The starting design is a 65-residue minibinder directed at a SUN domain-containing protein from Naviculales, and it meets a site made mostly of loops. The target sequence may cover only one domain of that protein. All structures and effects described here are computed, with none measured in the laboratory.

Target: MLTSAFTSFPGRASSILQKNAKVYGPKHALDIEKSSSCWNSDGTQENCQWFVVDFNRPVEPYQVNVQFQAGFSVETCTVALKTSENDAWEPVDELEFHDVHEIQTKNLREMKPCTALKLTLEDFTDFYGRVTIYRIEVWGKELVQG

Starting design: NPELWEKYGPMPMIKESFPDLNRRLAEAEAAGDEAEAEEVRRMIRKTERRLELFIEFMEEVLRQQ

In silico complex, binder last:
Amino acid sequence: MLTSAFTSFPGRASSILQKNAKVYGPKHALDIEKSSSCWNSDGTQENCQWFVVDFNRPVEPYQVNVQFQAGFSVETCTVALKTSENDAWEPVDELEFHDVHEIQTKNLREMKPCTALKLTLEDFTDFYGRVTIYRIEVWGKELVQG
Amino acid sequence: NPELWEKYGPMPMIKESFPDLNRRLAEAEAAGDEAEAEEVRRMIRKTERRLELFIEFMEEVLRQQ
Repeated sequence: MLTSAFTSFPGRASSILQKNAKVYGPKHALDIEKSSSCWNSDGTQENCQWFVVDFNRPVEPYQVNVQFQAGFSVETCTVALKTSENDAWEPVDELEFHDVHEIQTKNLREMKPCTALKLTLEDFTDFYGRVTIYRIEVWGKELVQG
Repeated sequence: NPELWEKYGPMPMIKESFPDLNRRLAEAEAAGDEAEAEEVRRMIRKTERRLELFIEFMEEVLRQQ
């Protein structure tokens, strides 16, 4: 599990409820030890929230697991990777989620070496475009240099 | 009874919705805007469903501990 290394990757997110990163920040979605803590976004009038996992090392992701709160989820999610070549986001999949509280496992259609992964969250189930995520896991290969 | 629930999960987002929706309903009814009033009533019912779903999730979490 690429997201099990806690010492080097605070998540980054498009917004945080009340700007209170200590209580609702993206790090809580990556904290596998505390199932009740979460990232809560702020509201949006745009069809877009996002979450970035910075691995800060060469990896090759093949699976994403996401746990939403039912009622504060999304139906559509674009997965993009940051390749070392361009520092640009390259889309590699479009995932469909159900509005449920259970963890949902999605295998990626395209796998590439990268240093970061971005989830672009669309088609909110909340009227105000708010998202609650309890858990994000990224599974993949650690790439060896040399 | 500490208000710990007010900070847990999406509870602050659910609780913030009700005052806003109730205000919008009162304004729509005062203006005679029946289309808006009915839309807001639907949103209130859906927000109540969100609270119900959160409670179901909490009950499941407690059963696993």

The binder's second and third helices provide most of the interface. On the second, Pro10, Met13 and Ile14 gather around the target's Phe72, while Ser17 and Asp20 hydrogen-bond to target Arg130 and Tyr128. On the third, Met43 and Lys46 lie against target Phe127, Arg50 bonds to the backbone of target Gly71 and Thr125, Phe54 meets target Gln69, and Phe57 rests on target His101 and Tyr134. Each variant is made from the running best, initially this design, and compared with it. Mutations are always in the binder.

The first variant puts leucine in place of Met13 and glutamate in place of Ser17, and is expected to reduce affinity sharply. Met13 originally touches target Leu17, Asn40, Phe72 and Arg130, and both its backbone and Ser17 hydrogen-bond to that arginine. The variant cannot be placed reliably on the target, so its contacts are unknown. A branched leucine or a longer, charged glutamate might fit poorly here.

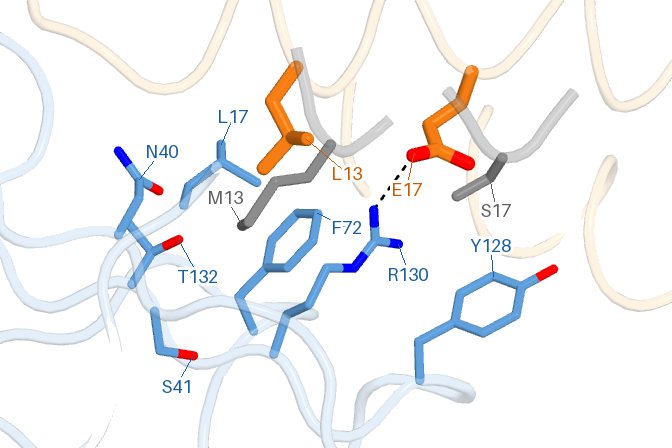
Leucine at 13 and glutamate at 17 near target Leu17, Asn40, Phe72 and Arg130, with old side chains gray, new ones orange and target residues blue. Each close-up shows one of several predicted models, with close polar atoms joined by dashes; a bond that most other predictions lack is treated as absent in the text.

With tyrosine in place of Pro10 and aspartate in place of Lys46, a large drop in affinity is expected. Again, no trustworthy binding arrangement emerges. Tyrosine is much bulkier than the proline beside target Gln69 and Phe72, and aspartate lacks the long carbon chain that lysine lays against target Phe127. Either could be responsible.

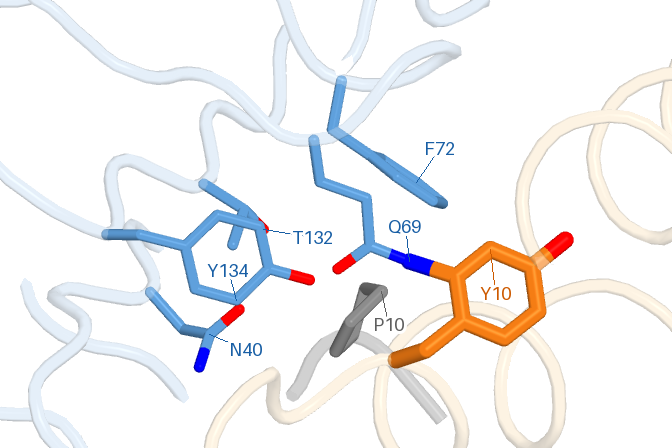
Tyrosine in place of Pro10, with target Gln69, Phe72 and Thr132.

Asparagine in place of Arg50, together with isoleucine in place of Phe54, is expected to enhance affinity. Asn50 still touches target Gly71 but gives up arginine's backbone hydrogen bonds and its contact with target Phe72. Ile54 stays against target Gln69, and binder Lys46 takes over bonding to the backbone of target Thr125. Smaller side chains may let the helix settle more comfortably, although their separate contributions are unknown. Both join the running best.

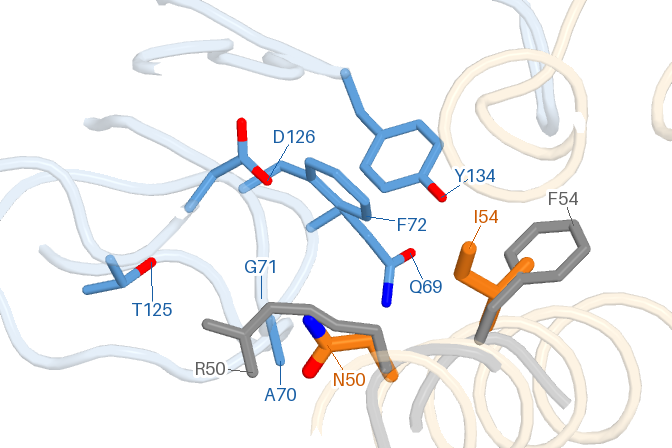
Asparagine at 50 and isoleucine at 54, with target Gln69, Gly71, Phe72 and Thr125.

Next comes lysine in place of Pro12, which is also expected to enhance affinity. Proline touches target Tyr24, whereas lysine reaches target Gln18. Nearby contacts rearrange: binder Lys7 and Tyr8 gain hydrogen bonds to target Tyr24 and Tyr134, while binder Gly9 and Glu16 lose theirs to target Asn40 and Gln18. Removing proline's backbone constraint may help this stretch adjust. Lys12 is carried forward.

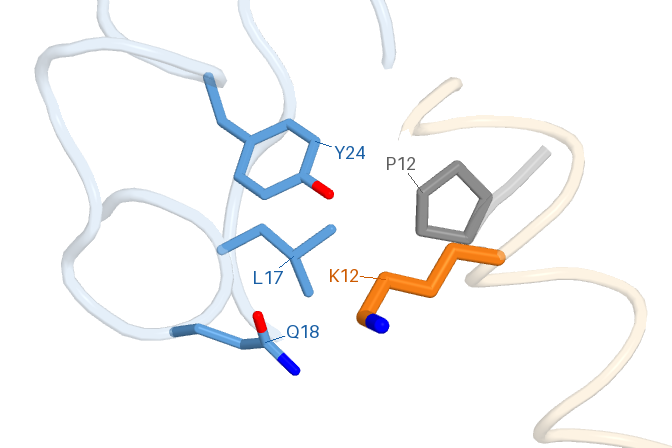
Lysine in place of Pro12, with target Leu17, Gln18 and Tyr24.

Alanine in place of Leu53 is expected to leave affinity about the same. Leucine lies against target Ala70, while alanine only grazes that residue and target Gln69. The larger side chain apparently adds little, and the running best is unchanged.

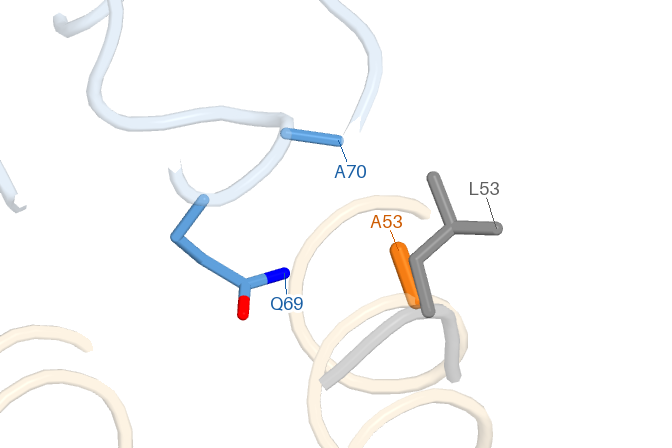
Alanine in place of Leu53, beside target Gln69 and Ala70.

Little change in affinity is expected from lysine in place of Tyr8 combined with methionine in place of Asp20. Position 8 trades its contact and hydrogen bond with target Tyr134 for hydrogen bonds to target Ser36, which binder Trp5 now touches too. Met20 stays against target Tyr128 but loses aspartate's hydrogen bond. The gains and losses may cancel, and neither mutation is kept.

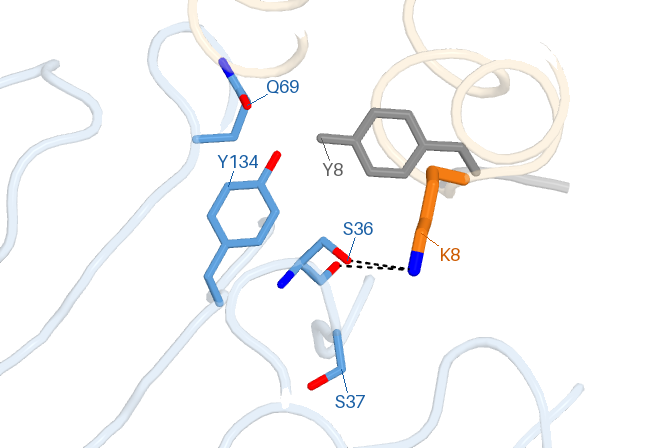
Lysine in place of Tyr8, with target Ser36, Gln69 and Tyr134.

Serine in place of Tyr8, paired with alanine in place of Leu53, is expected to enhance affinity. Ser8 leaves target Tyr134 and only brushes target Tyr24, and binder Trp5 now lies against target Ser36 and Tyr134. Ala53 again makes only glancing contact. Since that alanine made little difference alone, serine is the likelier source of the gain, perhaps by making room for the broad tryptophan ring. The running best takes both mutations.

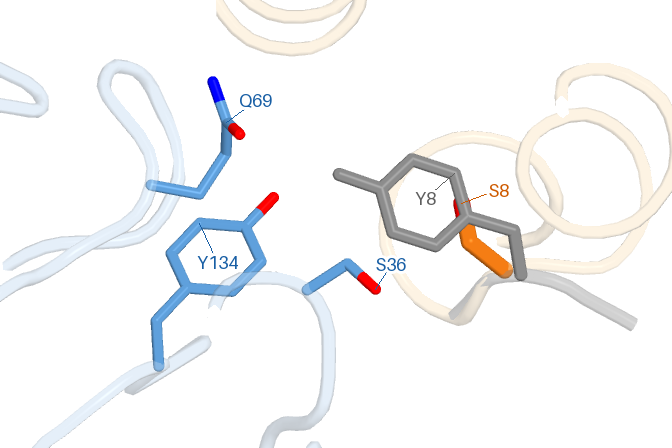
Serine in place of Tyr8, with target Ser36, Gln69 and Tyr134.

Affinity is expected to hold roughly steady with valine in place of Ile14. Both branched, nonpolar side chains touch target Phe72, so isoleucine's extra carbon seems dispensable. Ile14 stays.

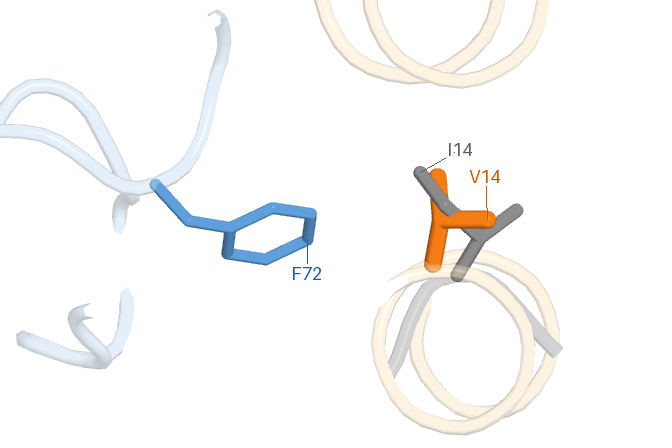
Valine in place of Ile14, next to target Phe72.

A variant with lysine in place of Pro10 and leucine in place of Met43 is expected to reduce affinity greatly. Lys10 keeps proline's contacts with target Gln69, Phe72 and Thr132 and adds a hydrogen bond to target Asn40, but Leu43 scarcely reaches target Phe127. The binder shifts, and its Trp5 and Lys12 lose their contacts. New hydrogen bonds, including those from binder Lys7, apparently cannot make up for the altered fit.

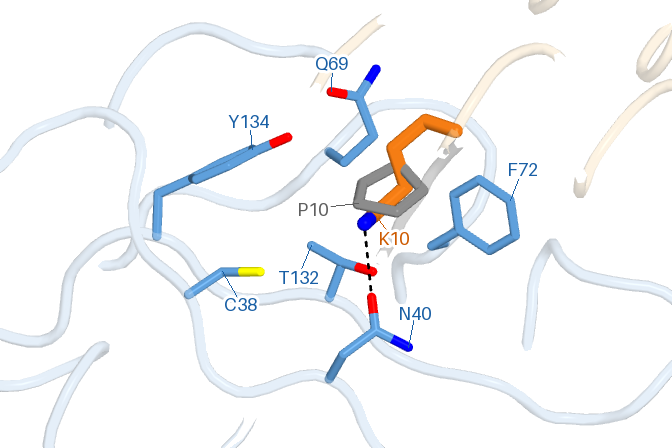
Lysine in place of Pro10, with target Asn40, Gln69, Phe72 and Thr132.

Leucine in place of Pro10 with aspartate in place of Glu16 is likewise expected to reduce affinity severely. Leu10 keeps only target Thr132 among proline's partners, and the shorter Asp16 loses glutamate's faint contact with target Gln18 and Arg130. Binder Met13 also parts from target Asn40. Leucine may be unable to mimic proline's compact ring, though the aspartate could contribute.

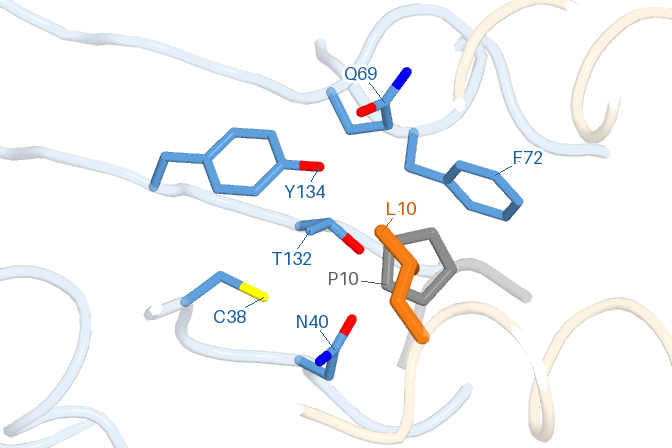
Leucine in place of Pro10, with target Asn40, Gln69, Phe72 and Thr132.

A steep fall in affinity is expected when leucine in place of Ile54 accompanies methionine in place of Phe57. Leu54 still meets target Gln69, and Met57 still meets target His101 and Tyr134, although binder Glu60 loses a hydrogen bond to that histidine. These contacts hardly explain so large an effect. Shape may matter, since leucine branches differently from isoleucine and methionine has no flat ring.

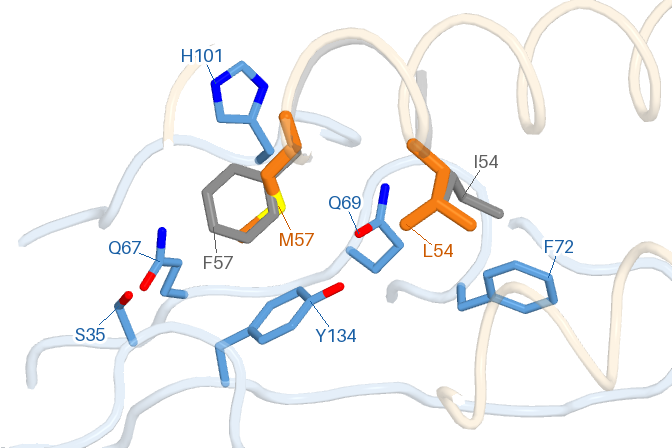
Leucine at 54 and methionine at 57, with target Gln69, His101 and Tyr134.

On its own, threonine in place of Ile54 is expected to reduce affinity. Contact with target Gln69 survives, but binder Trp5 leaves target Ser36 and Tyr134, and binder Met13 leaves target Asn40. Threonine branches like isoleucine but is smaller and polar, which suggests that nonpolar bulk here helps seat the rest of the binder.

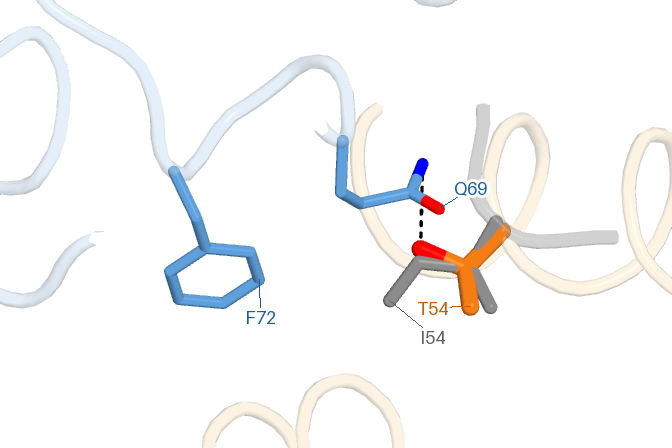
Threonine in place of Ile54, with target Gln69 and Phe72.

Combining leucine in place of Ser8 with lysine in place of Met13 is expected to reduce affinity markedly. Lys13 adds hydrogen bonds to target Asn40, Thr132 and the Val131 backbone, but loses methionine's contact with target Leu17. Leu8 skims target Ser36 and Tyr134, from which binder Trp5 withdraws. Burying a charge beside target Phe72 may be costly, and leucine may crowd out the tryptophan, but the two effects cannot be separated.

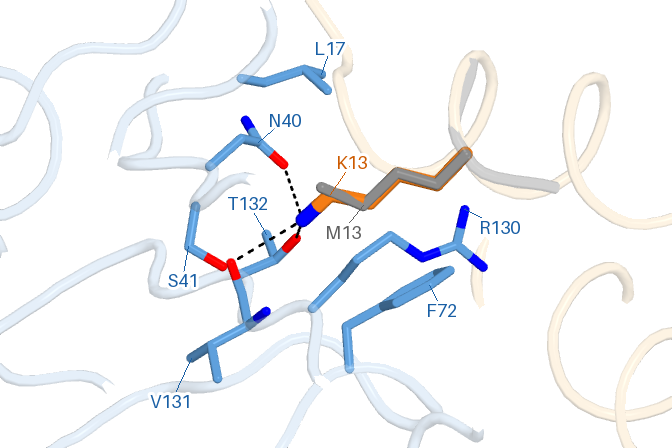
Lysine in place of Met13, with target Leu17, Asn40, Phe72, Arg130 and Thr132.

Tyrosine in place of Phe57 is expected to make no appreciable difference to affinity. The ring stays against target His101 and Tyr134, and the added hydroxyl bonds to target Gln67 and the Ser35 backbone. Those bonds may merely replace ones made with water. The running best keeps Phe57.

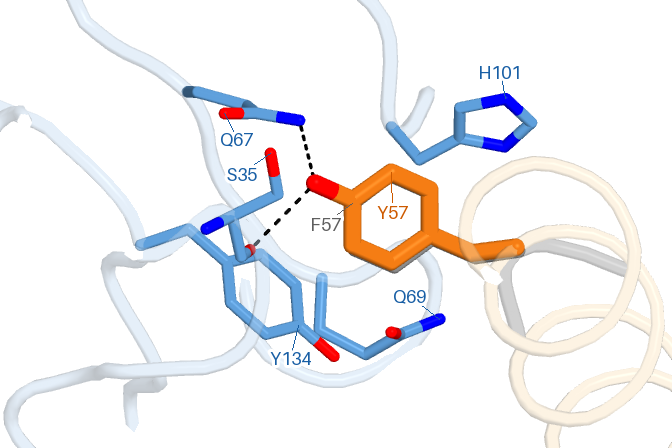
Tyrosine in place of Phe57, with target Ser35, Gln67, His101 and Tyr134.

Tyrosine in place of Pro10, this time alone, is expected to reduce affinity drastically. Proline nestles among target Gln69, Phe72 and Thr132, whereas the variant has no dependable placement. The large ring probably does not fit, or the helix needs proline's backbone constraint. This mutation could account for the earlier result with aspartate at 46, leaving that aspartate's own effect unknown.

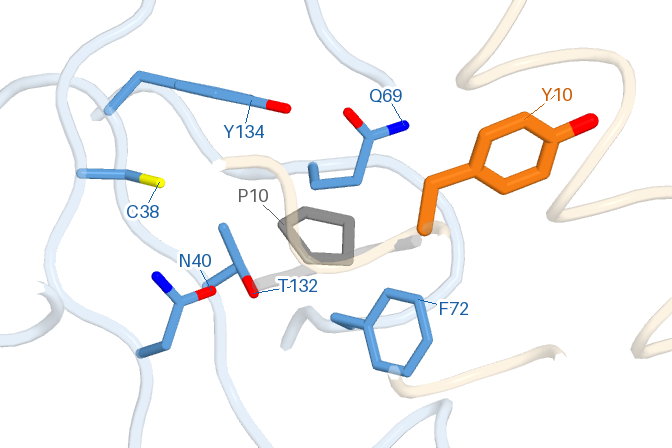
Tyrosine in place of Pro10, laid onto the earlier design's pose, with target Gln69, Phe72 and Thr132.

For glutamate in place of Leu21 plus alanine in place of Phe57, the expectation is much lower affinity. Position 21 barely reaches target Tyr128 either way. Ala57 keeps target His101 but loses target Tyr134, and binder Glu60 no longer bonds to the histidine. Losing the ring is a plausible cause, although a charge at 21 might also unsettle the binder's fold.

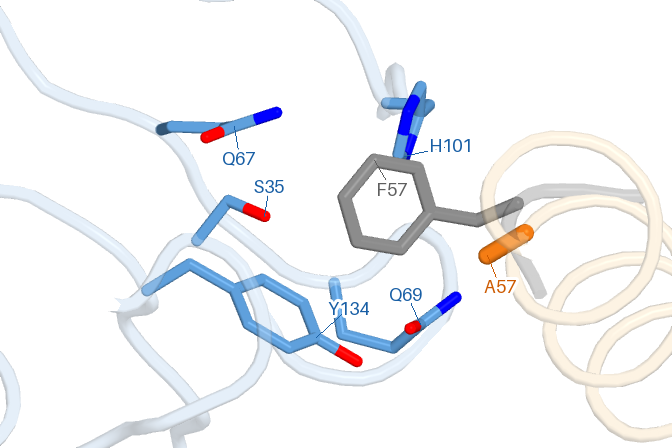
Alanine in place of Phe57, with target His101 and Tyr134.

Alanine in place of Pro19 and isoleucine in place of Glu56 are together expected to enhance affinity. Neither original residue has a lasting target contact, nor does Ala19, and Ile56 only brushes target His101. Elsewhere, binder Glu16 gains a salt bridge with target Arg130, while binder Pro10 loses contact with target Phe72. The benefit may be indirect, since alanine suits a helix better than proline, but neither mutation is tested alone. Both are kept.

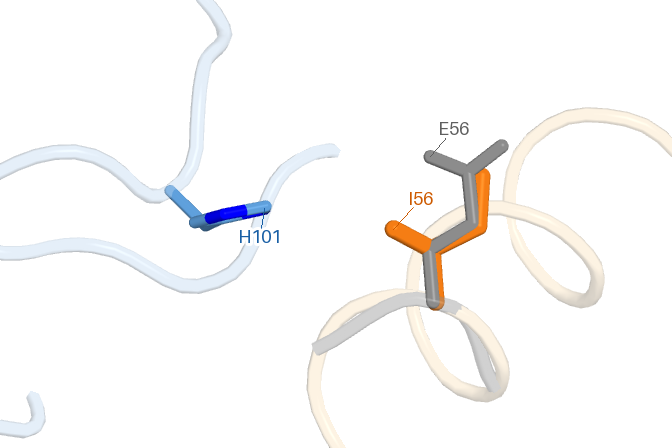
Isoleucine in place of Glu56, beside target His101.

That variant is the overall best, carrying Ser8, Lys12, Ala19, Asn50, Ala53, Ile54 and Ile56. Its interface is predicted with confidence, and its expected affinity is far above that of the starting design.

Final design: NPELWEKSGPMKMIKESFADLNRRLAEAEAAGDEAEAEEVRRMIRKTERNLEAIIIFMEEVLRQQ

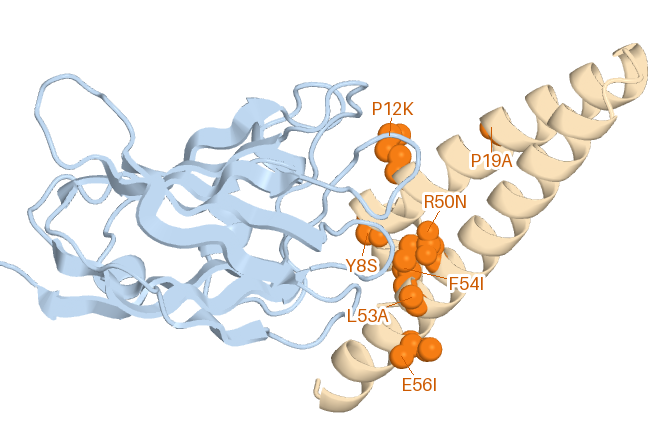
The final complex, with the target pale blue, the binder pale orange and side chains that differ from the start as orange spheres.

For this target, the predictions favor a compact, nonpolar center on the binder: proline at 10 against target Gln69 and Thr132, methionine at 13 against target Leu17, Phe72 and Arg130, and isoleucine or valine at 14 against target Phe72. On the third helix they favor isoleucine at 54 beside target Gln69 and an aromatic ring at 57 against target His101 and Tyr134. Lysine is preferred to proline at 12, and a small residue at 8 appears to leave room for binder Trp5. Around this center, the best design uses Glu16 and Ser17 to engage target Arg130, Asp20 for target Tyr128, Glu60 for target His101, and the long chains of Met43 and Lys46 to cover target Phe127.

The predictions argue against tyrosine at 10 and threonine at 54. They also discourage other replacements of Pro10 or Met13 and loss of the ring at 57, though that evidence comes from paired mutations. Extra hydrogen bonds alone are a poor guide here, as several variants gain them with no rise in predicted affinity.